# Interface edits in a minibinder against Pseudomonas DUF1257

Target, a DUF1257 domain-containing protein from Pseudomonas: MSHIVKGQVTVAYSDAVVFKTALAELGIVLTNERLYRVMVGYTTERYDLVLQHPERPQFRLGFNLEDGRYMPYQEHYGDVGEWTRRVSAELADMYLAQHYAAALRAENYQVEIRRENGHLEVIAEEAVW

Starting binder, 88 residues: MSELQRFIAESQERLEALEAAFAAEGAEDGGVLAEITVTIIDGQPIRITIEDENGEEIYGEFETDDIEQAKDMLEVAMDLVREYVAAQ

Computed backbone of the complex, before any changes:
């Protein structure tokens, strides 16, 4: 295997409350846990938060709180890497939706986040009238 | 799918294709010559950086708040990496 060029997309999050809410919507949230590296196994390092696939315990996406932001650490290879890339995009979308939902709830709307055709919709209803 | 989610997914796919193109060229070396990173942090512009084999940032950084501009910047960054590697 030879990779003379590498590329990655890194998404980090600053609002811890919104972030943890978004994680909980996408999988199992673990604390102080290891990642799995293809061809190596579980890491020696432990990460502050780990998003684990609901059915595949080796499929993990890690985060450390660094300078007020949750920075990602992820496996890039194999089926694990395919999942981490996909869930990273879903997490960014969920984080924005949860952030918007929180703002609406502060305005006394009843807010539901619904997945429709691969999209997240934030649906708000006034509590009265 | 949100505009942001689409940008993330499409950028990941484009970068994977770029990696594969260089792996398929049969280049013989033991390491990475260049790395492109797209960084997204809420409250900050989207950043695109290119690093050489020593981890030194080259070509300056690209920043924007506009997702459509970020797509164009990524294309430019990928072209710069192709040129950089070809010159090595």
């Amino acid at each position: 295997m030879s990779h003379i060029v590498k590329g990655q997309v890194t998404v980090a999050y600053s609002d811890a409350v919104v972030f943890k809410t978004a994680l909980a919507e996408l999988g199992i949230v673990l604390t102080n846990e290891r990642l799995y590296r293809v061809m190596v196994g579980y890491t020696t390092e432990r990460y502050d938060l780990v998003l684990q696939h609901p059915e595949r315990p080796q499929f993990r996406l890690g985060f450390n709180l660094e300078d007020g932001r949750y920075m990602p650490y992820q496996e890039h290879y194999g089926d694990v890497g395919e999942w981490t890339r996909r869930v990273s995009a879903e997490l960014a979308d969920m984080y924005l939706a949860q952030h918007y939902a929180a703002a609406l709830r502060a305005e006394n709307y009843q807010v539901e986040i619904r997945r429709e055709n691969g999209h997240l919709e934030v649906i708000a209803e006034e509590a009265v009238w | 799918m949100s505009e942001l989610q689409r940008f993330i997914a499409e950028s990941q796919e484009r970068l994977e294709a770029l990696e594969a193109a260089f792996a398929a060229e049969g280049a013989e070396d033991g390491g990475v010559l260049a790395e492109i990173t797209v960084t997204i942090i809420d409250g900050q512009p989207i950043r695109i950086t290119i690093e050489d084999e020593n981890g030194e940032e080259i070509y300056g950084e690209f920043e924007t708040d506009d997702i459509e501009q970020a797509k164009d910047m990524l294309e430019v960054a990928m072209d710069l990496v192709r040129e950089y590697v070809a010159a090595q």

The site centered on the target's N-terminal segment, Ile4 to Ala12, which paired with the binder's first strand through backbone hydrogen bonds. The binder's first helix lay alongside, reaching the target helix that carries Arg85, Ala89 and Asp93.

All structures and binding changes were predicted by computer, and none was measured. Every edit was made in the binder, and each mutant was compared with the current lead, initially the starting design.

## Mutant 1

Ile8→Glu + Gly31→Ser was expected to be a weaker binder. Ile8, in the first helix, had rested against target Val11 and Ala89, whereas loop residue Gly31 only grazed target His3 and Ile4. The mutant could not be placed reliably. A charge on that nonpolar patch was a plausible cause, although the edits were not separated.

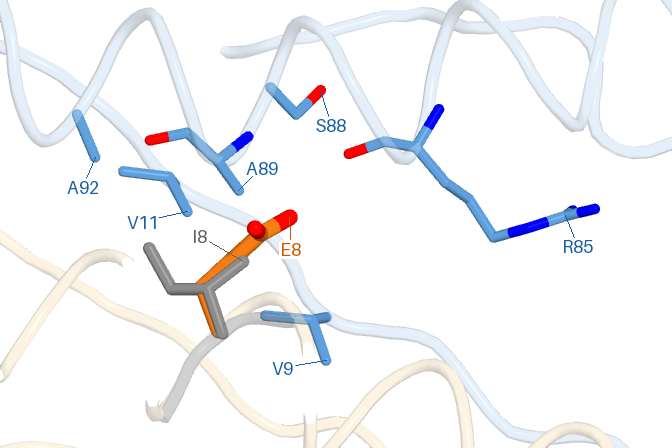
Ile8→Glu overlaid on the earlier pose near target Val9, Val11 and Ala89, with the old side chain gray, the new one orange and target residues blue. The close-ups each come from a single predicted structure, whose polar contacts are dashed; the text goes by what most predictions agree on, which may be fewer bonds.

## Mutant 2

For Glu19→Asp + Thr39→His, the predicted effect was negative. Helix residue Glu19 had lain against target Lys6 and hydrogen-bonded to the backbone of target Gly7, while strand residue Thr39 hardly met target Thr10. The shorter aspartate may have fallen short of that backbone, but the binding geometry was too uncertain to tell.

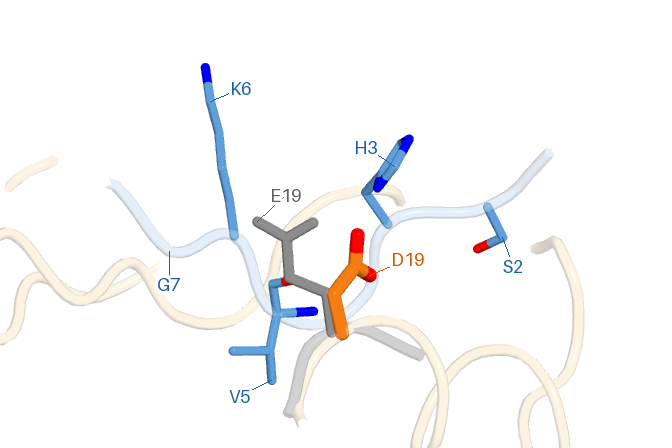
Glu19→Asp beside target Val5, Lys6 and Gly7.

## Mutant 3

Leu33→Asn + Thr39→Val had a strongly negative predicted effect. Leu33, just before the first strand, had engaged target Ile4 through both backbone hydrogen bonding and packing. No dependable complex emerged. Polar asparagine probably suited that hydrophobic neighbor poorly, though a contribution from Val39 could not be excluded.

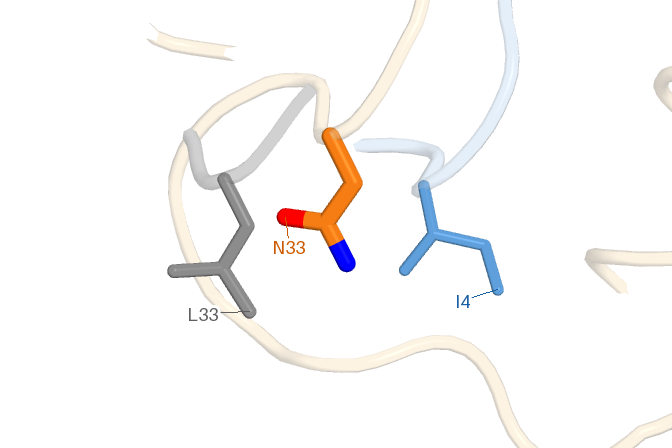
Leu33→Asn beside target Ile4.

## Mutant 4

Val38→Lys + Thr39→Ile was expected to bind much more weakly. Val38 had paired with the backbone of target Gln8 and Thr10 while its side chain met target Val9. The mutant's placement was unresolved. Lysine may have forced a charge into a hydrophobic part of the strand pairing, and the role of Ile39 remained unknown.

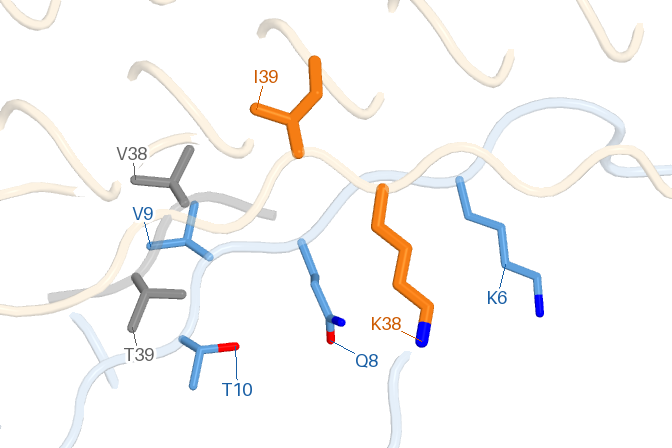
Val38→Lys + Thr39→Ile overlaid on the earlier pose, with target Gln8, Val9 and Thr10.

## Mutant 5

Predicted binding fell sharply with Ala34→Leu + Ile40→Val. Both positions belonged to the paired strand: Ala34 had bonded to the backbone of target Ile4 and Lys6, and Ile40 to that of Thr10 and Ala12, while also contacting target Val11. No trustworthy arrangement was found. Crowding at position 34 or reduced packing at position 40 could have contributed.

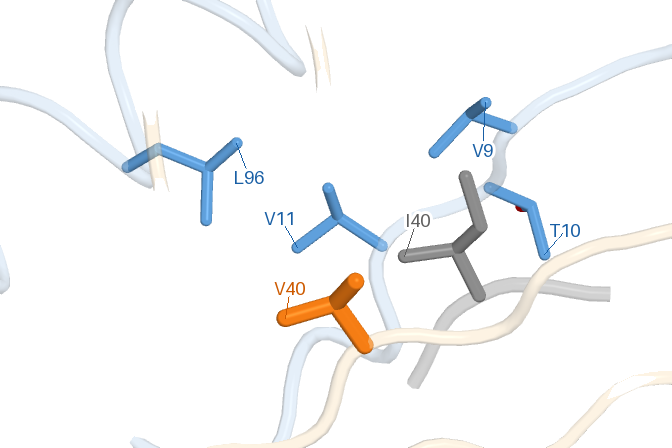
Ile40→Val near target Val9, Thr10 and Val11.

## Mutant 6

The predicted effect of Leu4→Ala + Ile36→Asn was large and negative. Helix residue Leu4 had only brushed target Ala92 and Leu96, while Ile36 had paired with the backbone of target Lys6 and Gln8. Asparagine favors strands less than isoleucine does and may have unsettled the pairing, but no reliable structure was available to check this. The starting design remained the current lead.

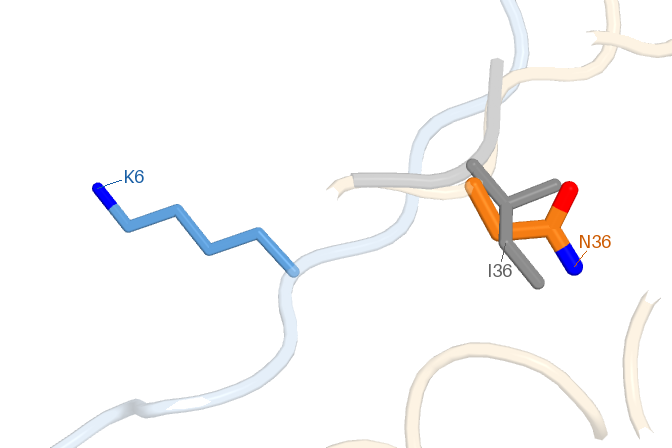
Ile36→Asn overlaid on the earlier pose beside target Lys6.

## Mutant 7

Gln5→Gly + Phe22→Tyr was expected to be a much stronger binder. In the first helix, Gln5 had pressed against target Ala89 and Asp93, whereas Gly5 only skimmed Ala89. Tyr22 kept the aromatic contact with target Val5 but lacked the one Phe22 had made with target Ile4.

The backbone of binder Ser2 gained a hydrogen bond to target Asp93. Removing the glutamine side chain may have let the helix tip settle closer, although neither edit was tested alone. This mutant became the current lead.

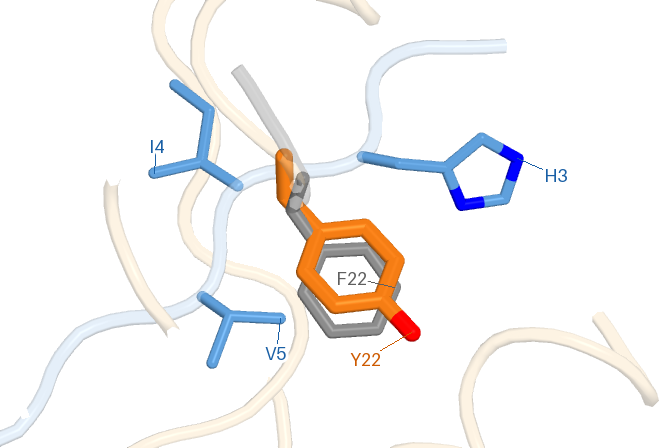
Phe22→Tyr near target His3, Ile4 and Val5.

## Mutant 8

With Leu33→Pro + Val38→Ile, the predicted effect was negative. Ile38 preserved the strand pairing and the contact with target Val9. Pro33, however, lost the backbone hydrogen bonding to target Ile4 and scarcely reached it. Proline has no amide hydrogen and restricts the backbone, making it the likelier cause.

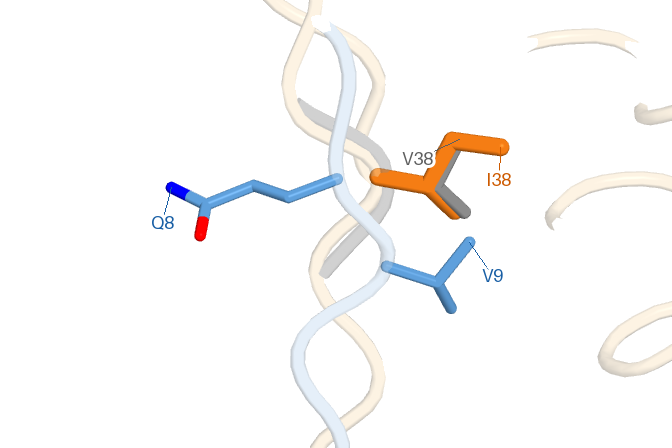
Val38→Ile beside target Gln8 and Val9.

## Mutant 9

Ile8→Val + Leu33→Ile yielded a weaker predicted binder. Val8 still met target Val9, Val11 and Ala89. Ile33 retained the backbone bonding to target Ile4 and added packing there, which Leu33 lacked in the current lead. These contacts did not explain the decline, although valine may have filled the hydrophobic patch less completely.

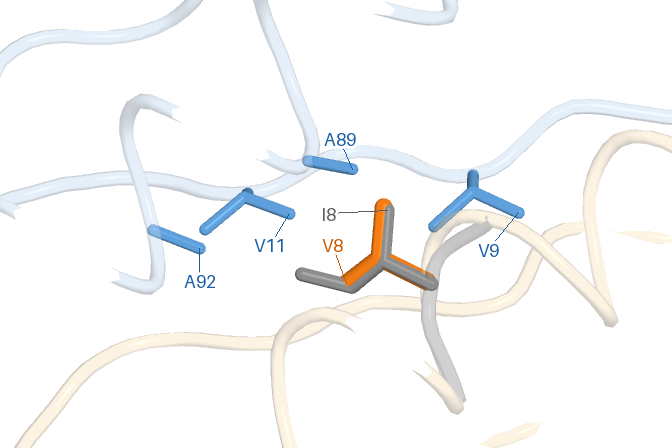
Ile8→Val among target Val9, Val11, Ala89 and Ala92.

## Mutant 10

Glu19→Gln + Ile40→Val was also expected to weaken binding. Gln19 maintained the contacts with target Lys6 and Gly7, and Val40 kept its strand pairing and its contact with target Val11. Elsewhere, binder Ile8 lost contact with target Val9. Removing a negative charge beside the lysine, or trimming the hydrophobic strand residue, may have been responsible.

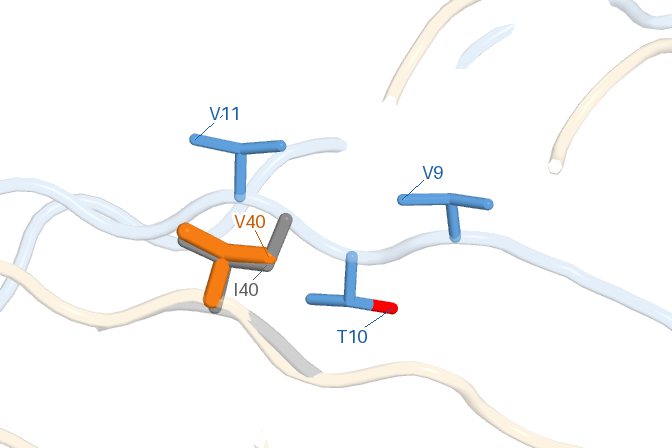
Ile40→Val alongside target Val9, Thr10 and Val11.

## Mutant 11

Met1→Tyr + Ile41→Gln was predicted to be a far weaker binder. N-terminal Met1 had lightly touched target Asp93, Gly118 and His119, and Tyr1 was similarly loose, near target Asp93 and Leu120. At the strand's end, Gln41 kept the contact with target Arg69, hydrogen-bonded to it and reached target Ala12. Binder Thr37 also gained a hydrogen bond to target Gln8. These added contacts left the loss unexplained.

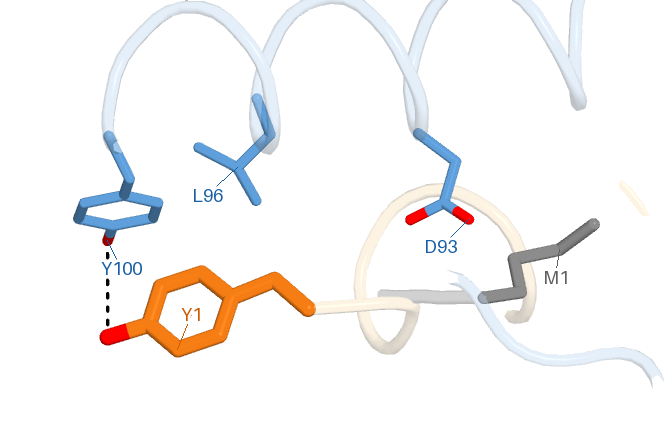
Met1→Tyr, with the old binder overlaid on the new pose, near target Asp93, Leu96 and Tyr100.

## Mutant 12

For Ala9→Leu + Gly26→Ala, the predicted effect was positive. Helix residue Ala9 had barely reached target Ala89, but Leu9 sat against it, and the backbone of binder Gly5 gained a hydrogen bond to target Asp93. In the loop, Gly26 had grazed target Ser2, while Ala26 made no persistent contact.

Better hydrophobic coverage of the target helix was a reasonable explanation, though alanine might also have stiffened the loop. Both edits were carried into the current lead.

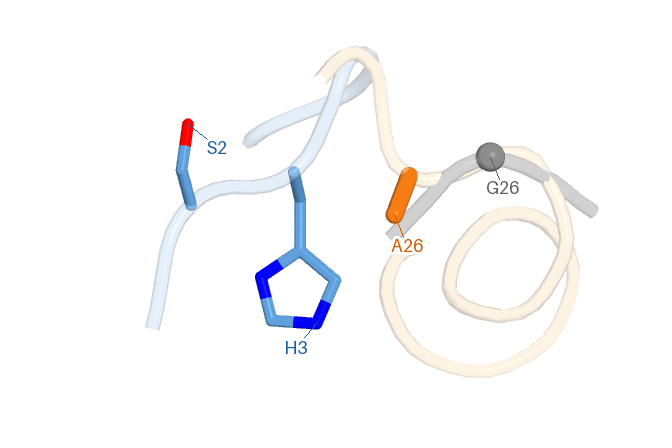
Gly26→Ala near target Ser2 and His3.

## Mutant 13

Met1→Leu + Val38→Ile was expected to be a stronger binder. In the current lead, Met1 contacted target Ala89, and its backbone bonded to target Gly118 and His119. Leu1 gave up the His119 bond, kept the other contacts and extended its packing to target Glu90. Ile38 had the same partners as Val38.

Leucine may have fitted the target helix more snugly, but this pair did not isolate its contribution. The mutant became the current lead.

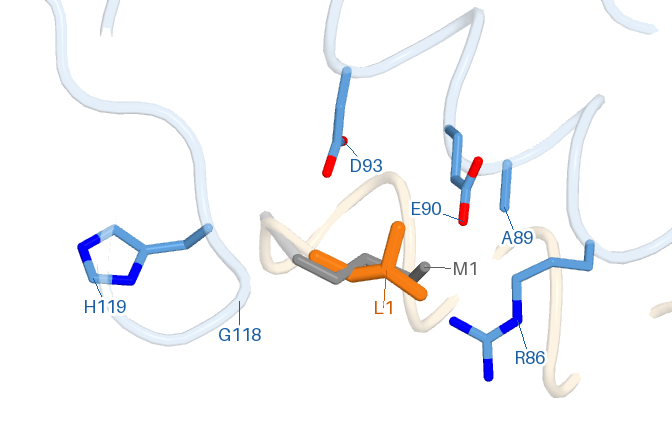
Met1→Leu near target Ala89, Glu90, Gly118 and His119.

## Mutant 14

Gly30→Gln + Leu33→Val had a markedly negative predicted effect. The backbone of loop residue Gly30 had hydrogen-bonded to target Ser2, and Gln30 lay against target Ile4 instead. Val33 kept leucine's packing and backbone bonding with that same isoleucine.

Farther away, binder Ile8 shifted from target Val11 to Val9, and binder Gln12 lost its hydrogen bonds to target Gln74 and Arg85. New contacts from binder Ala26 and Ile38 evidently did not compensate. The loop may have needed glycine's flexibility to keep the interface aligned.

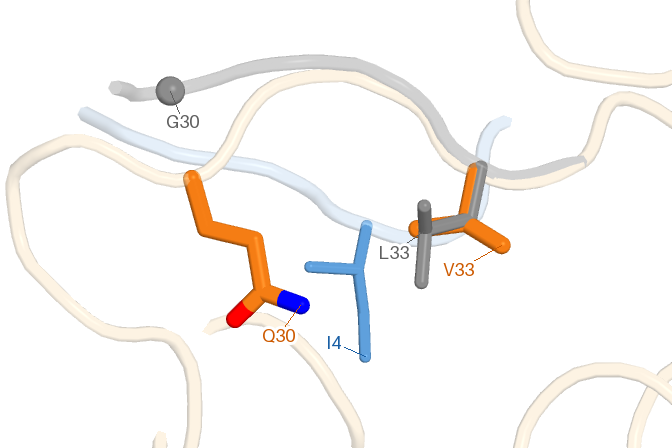
Gly30→Gln + Leu33→Val beside target Ile4, with the old binder overlaid on the new pose.

## Mutant 15

Leu33→Val + Ile38→Val left predicted binding essentially unchanged. Val33 still bonded to the backbone of target Ile4 but packed against target His3, and Val38 kept the contacts of Ile38. Binder Gly31 and Val32 picked up contacts with target Ile4 as Tyr22 and Ala34 lost theirs, and binder Val85 reached target His3.

The current lead was retained. This tolerance suggested that Gly30→Gln drove the loss in mutant 14 and Met1→Leu the gain in mutant 13, though offsetting effects remained possible.

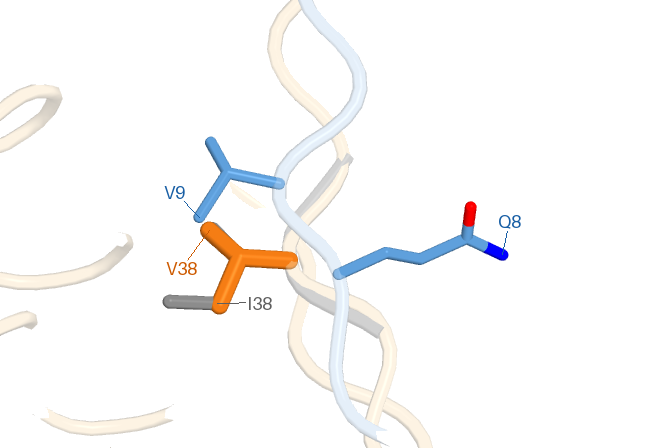
Ile38→Val beside target Gln8 and Val9.

## Mutant 16

Leu4→Val + Ala26→Gln was expected to be a substantially weaker binder. Both positions stayed peripheral, with Val4 near target Asp93 and Leu96, and Gln26 near target Met1 and Ile4. Binder Thr37 and Ile41 gained contacts, but the first helix lost several: Ile8 traded target Val11 for Val9, Leu9 left target Arg86, and Gln12 no longer bonded to target Gln74. The effect was probably indirect, perhaps a shift of that helix.

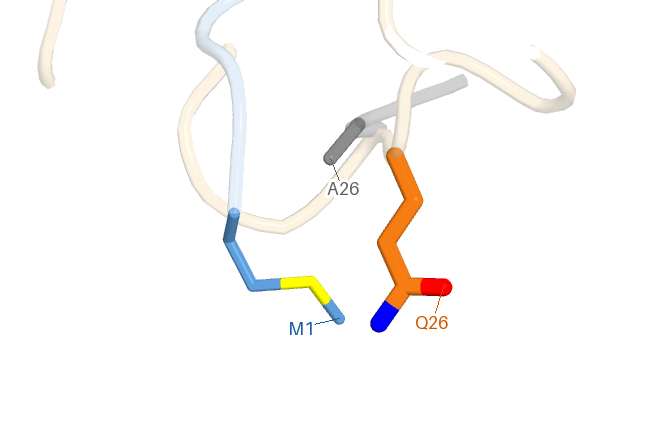
Ala26→Gln near target Met1, with the old binder overlaid on the new pose.

## Mutant 17

The predicted effect of Leu1→Gln + Ala34→Lys was strongly negative. Leu1 had covered target Ala89 and Glu90, and Ala34 had paired with the backbone of target Ile4 and Lys6. The complex could not be modelled with confidence. Glutamine may have weakened the nonpolar packing, while lysine, like leucine in mutant 5, may have been too bulky for position 34.

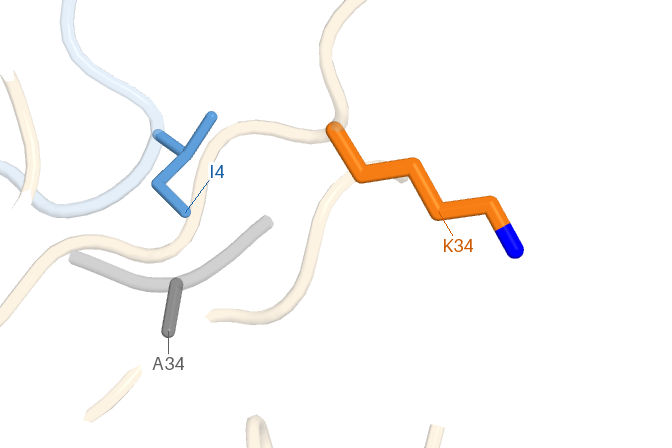
Ala34→Lys overlaid on the earlier pose beside target Ile4.

## Final design and target preferences

The best design was mutant 13, carrying Met1→Leu + Gln5→Gly + Ala9→Leu + Phe22→Tyr + Gly26→Ala + Val38→Ile. It had a confidently modelled interface and was expected to bind much more strongly than the starting design.

Final binder: LSELGRFILESQERLEALEAAYAAEAAEDGGVLAEITITIIDGQPIRITIEDENGEEIYGEFETDDIEQAKDMLEVAMDLVREYVAAQ

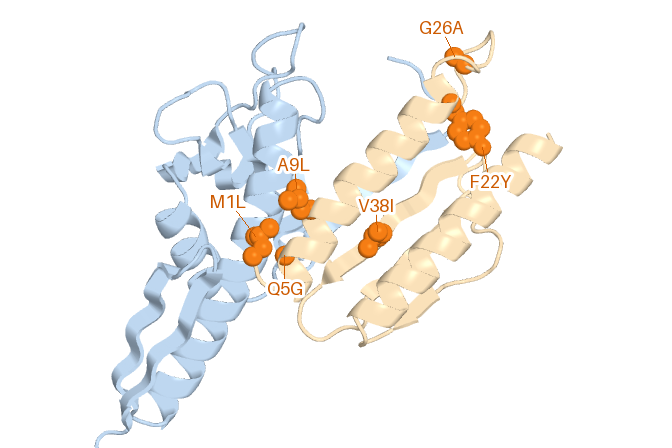
The final complex, with the target pale blue, the binder pale orange and side chains that differ from the start shown as orange spheres.

The predictions favored continuous backbone pairing between binder positions 33 to 40 and target Ile4 to Ala12. The preferred side chains were leucine or valine at 33, a small alanine at 34, isoleucine at 36 and 40, and valine or isoleucine at 38, facing target Val9. Binder Asp42, never varied, closed this edge with hydrogen bonds to target Ser14 and Tyr95.

Along the binder's first helix and N-terminus, they favored aliphatic residues at 1, 8 and 9 against target Val11 and the helix around Ala89, glycine at 5 beside target Asp93, and an aromatic ring at 22 over target Ile4 and Val5. Polar support came from binder Ser2 to target Asp93, Gln12 to target Gln74 and Arg85, Glu19 to target Gly7, and a salt bridge from Glu16 to target Arg85.

Because edits came in pairs, individual liabilities were inferred. The predictions argued against polar or charged residues at binder positions 1, 8, 33, 36 and 38, bulk at 34, proline at 33, and replacing Leu4, Glu19 or Gly30. They favored keeping the strand pairing and helix packing intact over adding scattered contacts.